Sequence variants of a nanobody designed against UPF0235 protein DRN85_06960

The target was UPF0235 protein DRN85_06960.

Target sequence: MKVIRVRVASNARRDEVLNDGDEFRVYVRAPAVGGKANGAVVKLLAEFFDVRRSGVRIIRGVHSRDKVIEVDA

Starting nanobody (VHH), numbered sequentially along the chain: QVQLVESGGGMVQPGGSLRLSCAASGFTIELNKMSWVRRAPGKGPEWVSTINGKSGLLSYAESVEGRFTISRDNAKNTLYLQMNSLKPEDTALYYCAKTVYSGGRWVPDYWGQGTQVTVSS

Folding the sequences together gives this model.
Amino acid sequence: MKVIRVRVASNARRDEVLNDGDEFRVYVRAPAVGGKANGAVVKLLAEFFDVRRSGVRIIRGVHSRDKVIEVDA
Amino acid sequence: QVQLVESGGGMVQPGGSLRLSCAASGFTIELNKMSWVRRAPGKGPEWVSTINGKSGLLSYAESVEGRFTISRDNAKNTLYLQMNSLKPEDTALYYCAKTVYSGGRWVPDYWGQGTQVTVSS
């Protein structure tokens, strides 16, 4: 189990996950409305870490671009 | 700053073994998908092996399955490739690569200088 810091950019040209420092930068095509961006972030990180979506949980920053996320492995 | 430094290459006879190392800095290998890629003389890059980030799930190209073993030491932030039963066709410059996930694909974003492996009788 790991806790990571994530900076989210919504309405991106493509879905991307980058990690070249202390935090992850996550780009999602989804808009920042109605929880759509958060859903896309969870899906994308689950793919990135090769875990079930239930293994990715936003534990802080639900309404913020700066999130703390717990990842089961 | 992300850096990857490969080492451990050399000259060996067919049937021999080598262990390659890739020392990583500026990111955590445990959280990233790491790959070995090789480039034979006059040819393009060829994927060799991958270890998935947190899960540690391993995969290999068919040409090396059963002969090569990818591993890592997360405490030393170092990736390894154990190469056994080496063949002349394994002669190549071997790189370790850090990948990103973009547009539904895994794409290399950083790699080192490479380490030369030469297998000749």
């Amino acid at each position: 189990m790991k806790v990571i810091r994530v900076r989210v950019a919504s309405n991106a040209r493509r879905d991307e996950v980058l990690n070249d420092g202390d935090e992850f930068r996550v780009y999602v095509r989804a808009p920042a409305v109605g929880g759509k961006a958060n859903g896309a972030v969870v899906k994308l990180l689950a793919e990135f870490f090769d875990v079930r979506r239930s293994g990715v949980r936003i534990i802080r920053g639900v309404h913020s671009r700066d999130k703390v996320i717990e990842v089961d492995a | 700053q992300v850096q990857l430094v490969e080492s451990g290459g050399g000259m060996v006879q067919p049937g021999g073994s080598l262990r390659l190392s890739c020392a990583a800095s500026g990111f955590t290998i445990e959280l990233n998908k790491m790959s070995w890629v090789r480039r034979a003389p006059g040819k393009g890059p060829e994927w060799v092996s991958t270890i998935n980030g947190k899960s540690g799930l391993l995969s290999y190209a068919e040409s090396v399955e059963g002969r090569f073993t990818i591993s890592r030491d997360n405490a030393k932030n170092t990736l390894y490739l154990q190469m056994n039963s080496l063949k002349p066709e394994d002669t190549a410059l071997y790189y370790c690569a850090k990948t990103v996930y973009s547009g539904g694909r895994w794409v290399p974003d950083y790699w080192g200088q490479g380490t030369q492996v030469t297998v000749s009788s």

All structures, and all gains, losses and neutral effects on binding, were computed rather than measured.

Round 1. With L31N, the binder was predicted to bind the target less tightly. In the starting design, L31 of CDR1 lay against target F24 and F49, whereas the variant could not be placed reliably. A polar amide was probably a poor replacement for leucine on this aromatic patch. The starting design remained the template, the best design so far and the basis for subsequent mutations.

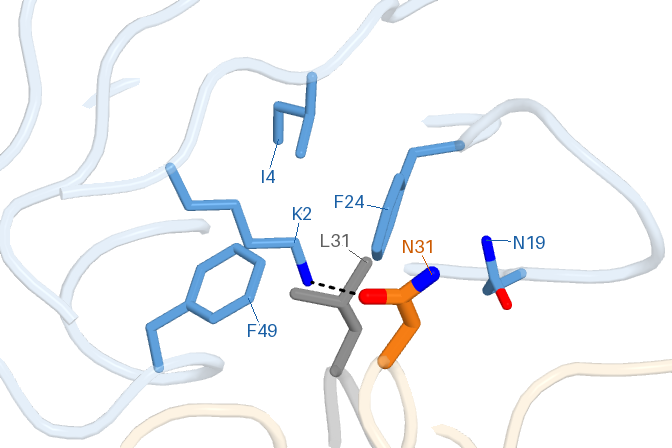
L31N near target F24 and F49, with the old side chain in gray, the new one in orange and target residues in blue. In every panel, a dashed line is a polar contact in that particular model; only those that persist from model to model count as bonds in the text.

Round 2. Given V100R+Y101R in CDR3, predicted binding rose. R100 kept the contact of valine with target L18 and added a salt bridge to target E16. R101 retained the main-chain hydrogen bond to target V17 and the packing against F48, traded contact with L44 for packing on V17, and replaced the hydrogen bond to E47 with a salt bridge. Binder K98 also paired with target D20. Positive charge appeared to suit this acidic surface, although neither arginine was introduced alone. Both entered the template.

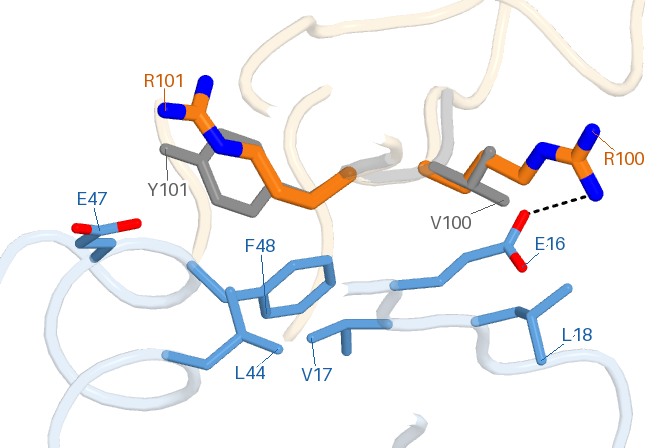
V100R+Y101R with target E16, V17, L18, L44, E47 and F48.

Round 3. The modelled complex bearing G103D was likely tighter than that of the template. In CDR3, D103 preserved the main-chain hydrogen bond of glycine to target D15 and added a further bond to that backbone, packing against target R14 and a salt bridge to target R29. These gains presumably outweighed the like charge of D15 nearby. The mutation was carried forward.

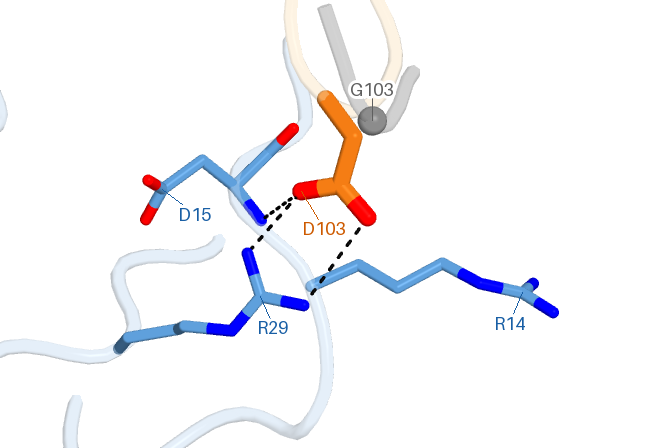
G103D with target R14, D15 and R29.

Round 4. Following T28W+R101Y, computed affinity decreased relative to the template. Binder position 28 in CDR1 only grazed target N19 with either side chain. Y101 kept the main-chain bond to target V17 and regained contacts with L44, E47 and F48. Loss of positive charge near target E47 may have outweighed that packing, but a cost from tryptophan could not be excluded. Neither mutation was kept.

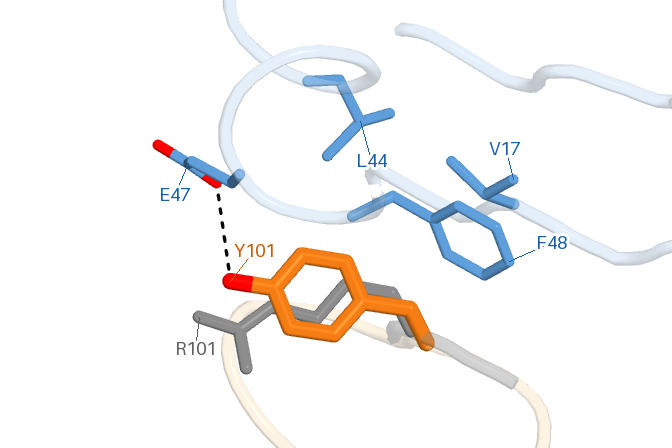
R101Y with target V17, L44, E47 and F48.

Round 5. K54V+R101V left the predicted hold on the target looser. K54 in CDR2 had rested against target K2 and A73, while valine contacted K2, F49 and V71. V101 maintained the backbone bond to target V17 and touched F48. The added hydrophobic contact seemingly did not compensate for removing two long, basic side chains, and the pair was discarded.

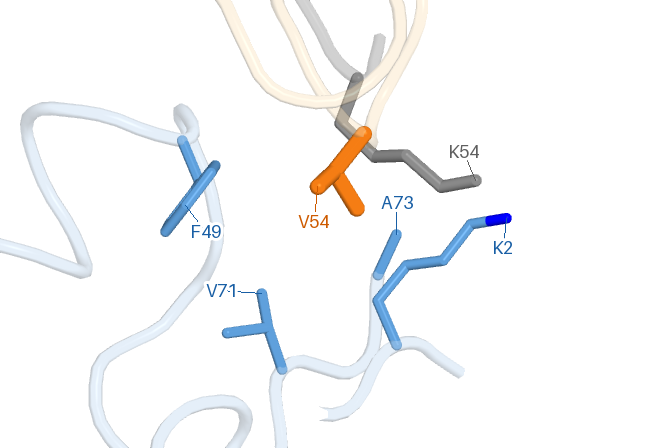
K54V with target K2, F49, V71 and A73.

Round 6. The binder with R101S was predicted to underperform the template by a wide margin. The steady contact of R101 in the template was its main-chain bond to target V17. Serine could in principle make the same bond, yet no dependable binding mode emerged. This suggested that the side chain mattered too, perhaps through its length or charge, and R101 was retained.

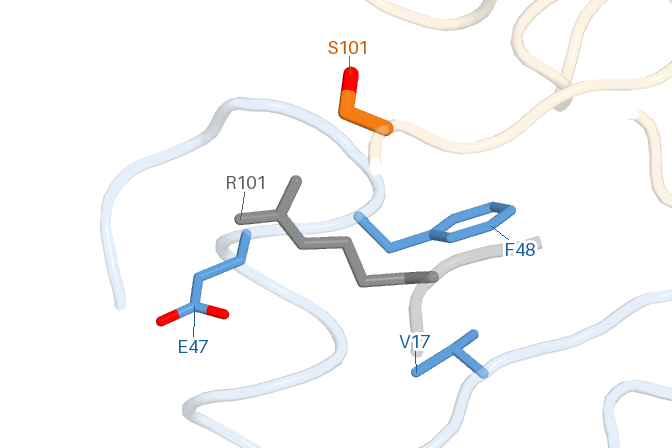
R101S laid onto the template's pose, with target V17, E47 and F48.

Round 7. With R101K+D103Q, the modelled binder appeared to bind far less tightly. Its position became uncertain, so the backbone bonds to target V17 and D15 could not be assessed. Glutamine removed the charge that had paired with target R29, while lysine kept the charge of arginine but lacked its guanidinium group. Either could have been responsible, and neither was adopted.

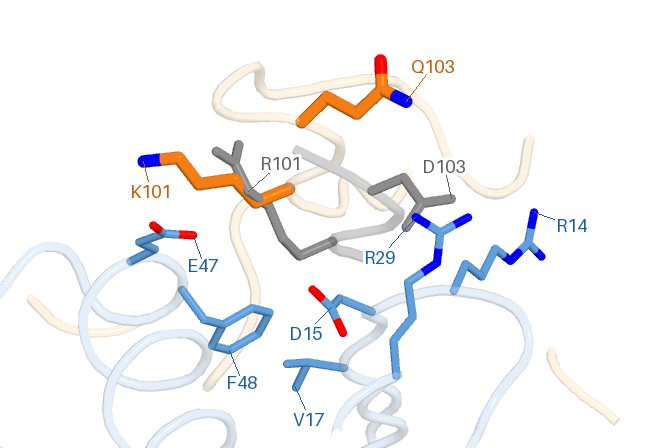
R101K+D103Q with target R14, D15, V17, R29, E47 and F48.

Round 8. Given S55G+W106F, predicted binding dropped sharply. W106 in CDR3 had packed against target F48, whereas S55 in CDR2 only skimmed target D50. The variant had no well-defined placement. A smaller ring may have covered F48 less well, though glycine could also have loosened CDR2. The template was unchanged.

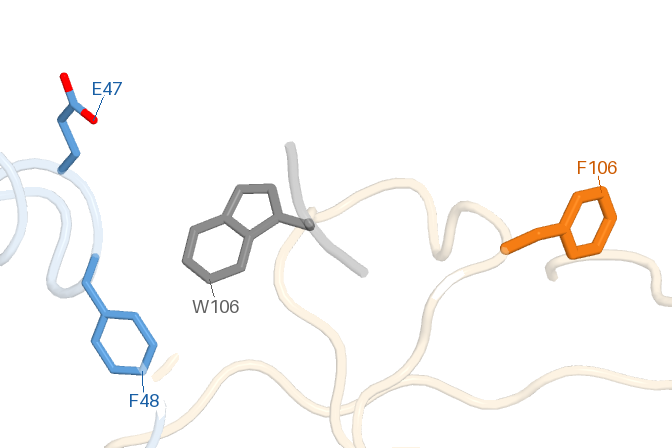
W106F laid onto the template's pose, with target E47 and F48.

Round 9. The complex bearing W106T was expected to be much looser than that of the template. Packing against target F48 was lost, threonine found no lasting partner, and the binder adopted a different pose. This single mutation pointed to a need for a large side chain at binder position 106, where tryptophan was kept.

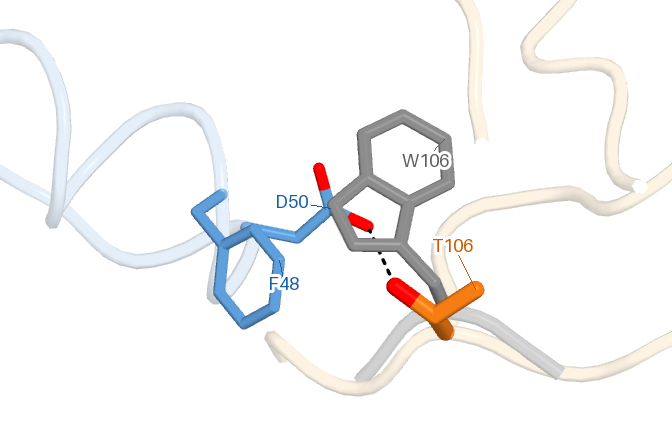
W106T with the old binder laid onto the new pose, beside target F48 and D50.

Round 10. Following N32Y, computed affinity decreased greatly. N32 in CDR1 had formed a hydrogen bond with target N19, and the tyrosine variant gave no credible arrangement of the complex. The ring was probably too bulky for a site suited to a short polar group. The mutation was rejected.

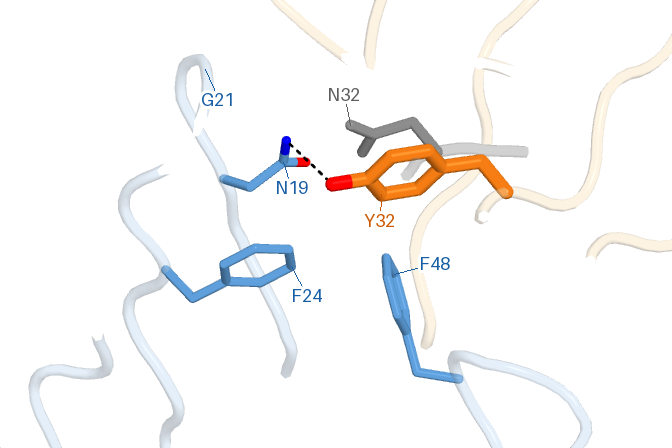
N32Y with target N19, G21, F24 and F48.

Round 11. K54V+K98Q loosened the predicted hold on the target. V54 again exchanged target A73 for F49 and V71, and Q98 in CDR3 preserved the hydrogen bond of lysine to the backbone of target N19. The contacts did not readily explain the decline, although removing two positive charges may have reduced attraction to a largely acidic site. Both lysines stayed.

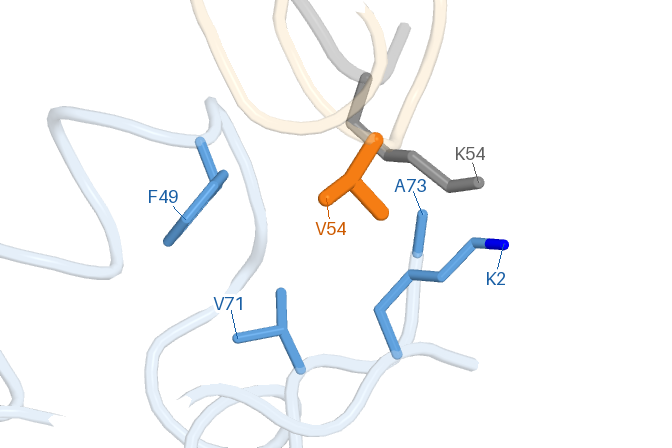
K54V beside target K2, F49, V71 and A73.

Round 12. The binder with F27Y+D109L fell far short of the template in predicted binding. F27 in CDR1 had only brushed target N19 and G21, and D109 in CDR3 had no persistent target contact, yet the variant could not be positioned with confidence. Direct contacts did not account for this, and an effect on loop shape was one possibility. The pair was dropped.

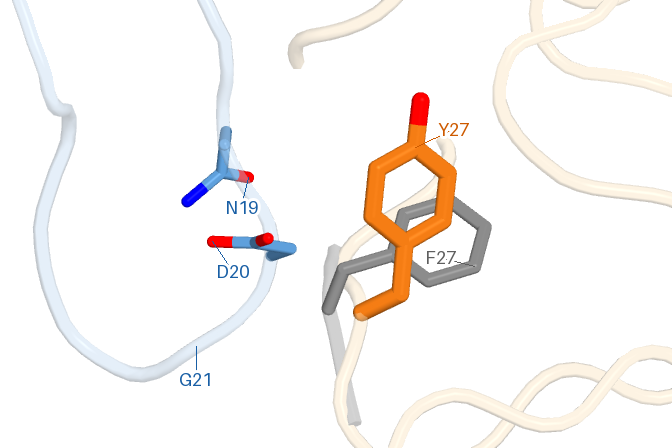
F27Y laid onto the template's pose, with target N19, D20 and G21.

Round 13. With S102N, the binder was predicted to bind much less tightly. S102 in CDR3 had packed against target E16 and hydrogen-bonded to it. Asparagine made no stable target contact, and the binder sat differently. The small hydroxyl probably met a geometry that the longer amide could not, so serine remained.

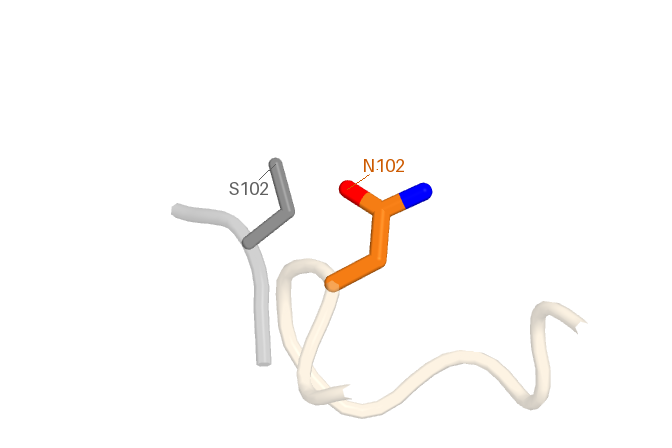
S102N with the old binder laid onto the new pose and no target residue close enough to be drawn.

Round 14. Given T99N+D103G, computed binding rose. T99 in CDR3 had no lasting target contact, and N99 only just reached target F48. G103 kept the main-chain bond to target D15 but gave up R14 and R29. Elsewhere, binder R100, R101 and Y110 gained packing against target E16, F48 and D20, respectively. Because D103G simply undid the favorable mutation of round 3, the gain was most plausibly due to N99, perhaps acting through loop conformation. Both mutations entered the template.

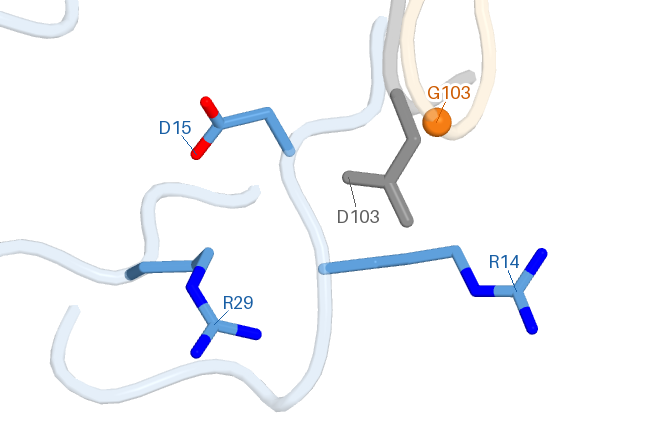
D103G with target R14, D15 and R29.

Round 15. The modelled complex bearing G53N+G103A was likely about as tight as that of the template. G53 in CDR2 had made marginal contact with target F49, while asparagine hydrogen-bonded to the backbone of target F48. A103 preserved the bond to target D15. Binder L31 and K54 both lost packing against target F49, which may have offset the new bond. The template was left as it was.

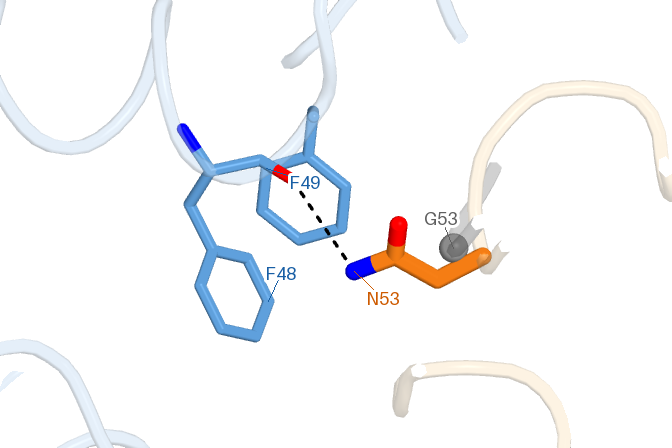
G53N with target F48 and F49.

Round 16. Following L31V+N32S, predicted affinity decreased steeply. L31 had contacted target K2, F24 and F49, and N32 had bonded to target N19, but the variant had no reliable binding mode. Each mutation shortened a CDR1 side chain while keeping its general character, suggesting that reach mattered at one or both positions. Neither was retained.

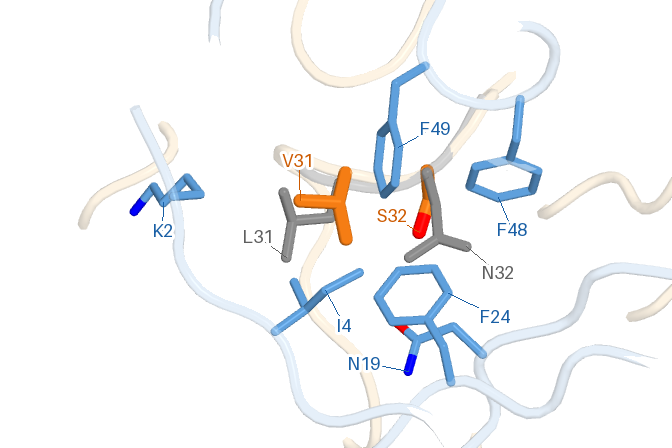
L31V+N32S laid onto the template's pose, near target K2, N19, F24 and F49.

Round 17. I29F+G103D left the predicted hold on the target tighter. Binder position 29 in CDR1 had no consistent target contact before or after. D103 restored the packing against target R14 and the salt bridge to target R29. Binder K33 and R101 gained salt bridges to target D50 and E47, respectively, while some packing elsewhere was lost. A benefit from aspartate agreed with round 3, but the contribution of F29 was unresolved. Both were carried forward.

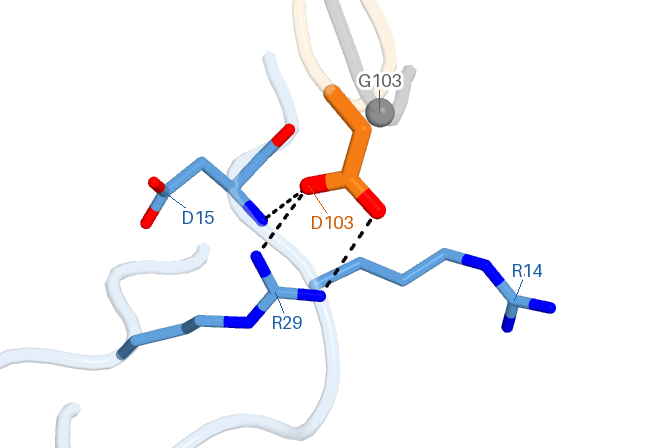
G103D beside target R14, D15 and R29.

Round 18. The binder with R100V+R101Y was computed to underperform the template. Returning to the starting residues removed the salt bridges to target E16 and E47, and binder Y110 lost its contacts with target D20. Tyrosine again packed against target L44, E47 and F48 and hydrogen-bonded to E47, apparently without making up the difference. The result mirrored round 2, and both arginines stayed.

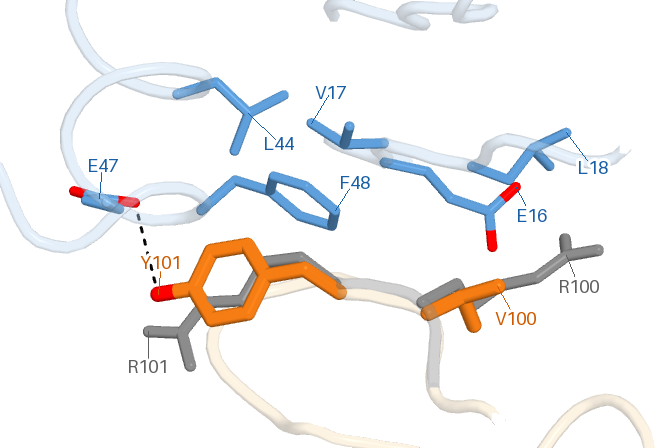
R100V+R101Y with target E16, V17, L18, L44, E47 and F48.

Round 19. With L31N+R101Y, the modelled binder appeared to bind far less tightly. N31 still touched target F49 but no longer K2 or F24. Y101 replaced the salt bridge to target E47 with a hydrogen bond and packing, and the bridge from binder K33 to target D50 disappeared. L31N had been unfavorable alone in round 1, and the lost charge may have added to its cost. The pair was not adopted.

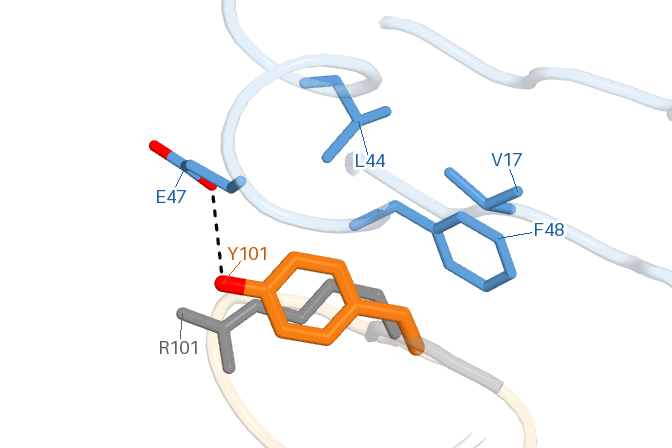
R101Y beside target V17, L44, E47 and F48.

The best design was that of round 17, which carried I29F+T99N+V100R+Y101R+G103D and was predicted to bind far better than the starting nanobody.

Final sequence: QVQLVESGGGMVQPGGSLRLSCAASGFTFELNKMSWVRRAPGKGPEWVSTINGKSGLLSYAESVEGRFTISRDNAKNTLYLQMNSLKPEDTALYYCAKNRRSDGRWVPDYWGQGTQVTVSS

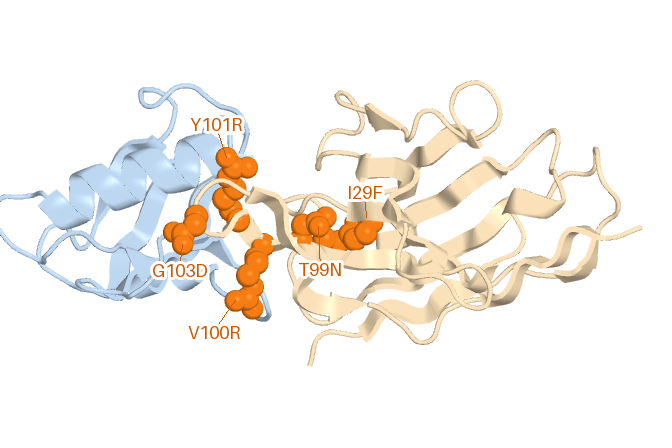
The whole final complex, with the target in pale blue, the binder in pale orange and side chains that differ from the start as orange spheres.

Overall, the predictions favored a CDR3 that paired its backbone with target D15 and V17 and complemented the surrounding charges. This meant arginines at binder positions 100 and 101 facing target E16 and E47, a small hydroxyl at 102 for target E16, and aspartate at 103 for target R29, although glycine and alanine also supported the backbone bond there. Asparagine was preferred to threonine at binder position 99, probably indirectly. The aromatic residues of the target called for hydrophobic partners of sufficient size, namely binder L31 against F24 and F49 and binder W106 against F48. Binder N32 and K98 supplied hydrogen bonds to target N19, while binder E30, K33 and Y110 engaged target K2, D50 and D20, respectively.

On the binder, the predictions disfavored a polar amide at 31, a bulky ring at 32, serine at 101, a longer amide at 102 and a small side chain at 106. Every variant that replaced R101 fared worse, as did those replacing K54, K98, F27 or D109, although these last four were changed only in pairs. Additional hydrophobic contact was not favored when it came at the expense of positive charge facing this largely acidic site.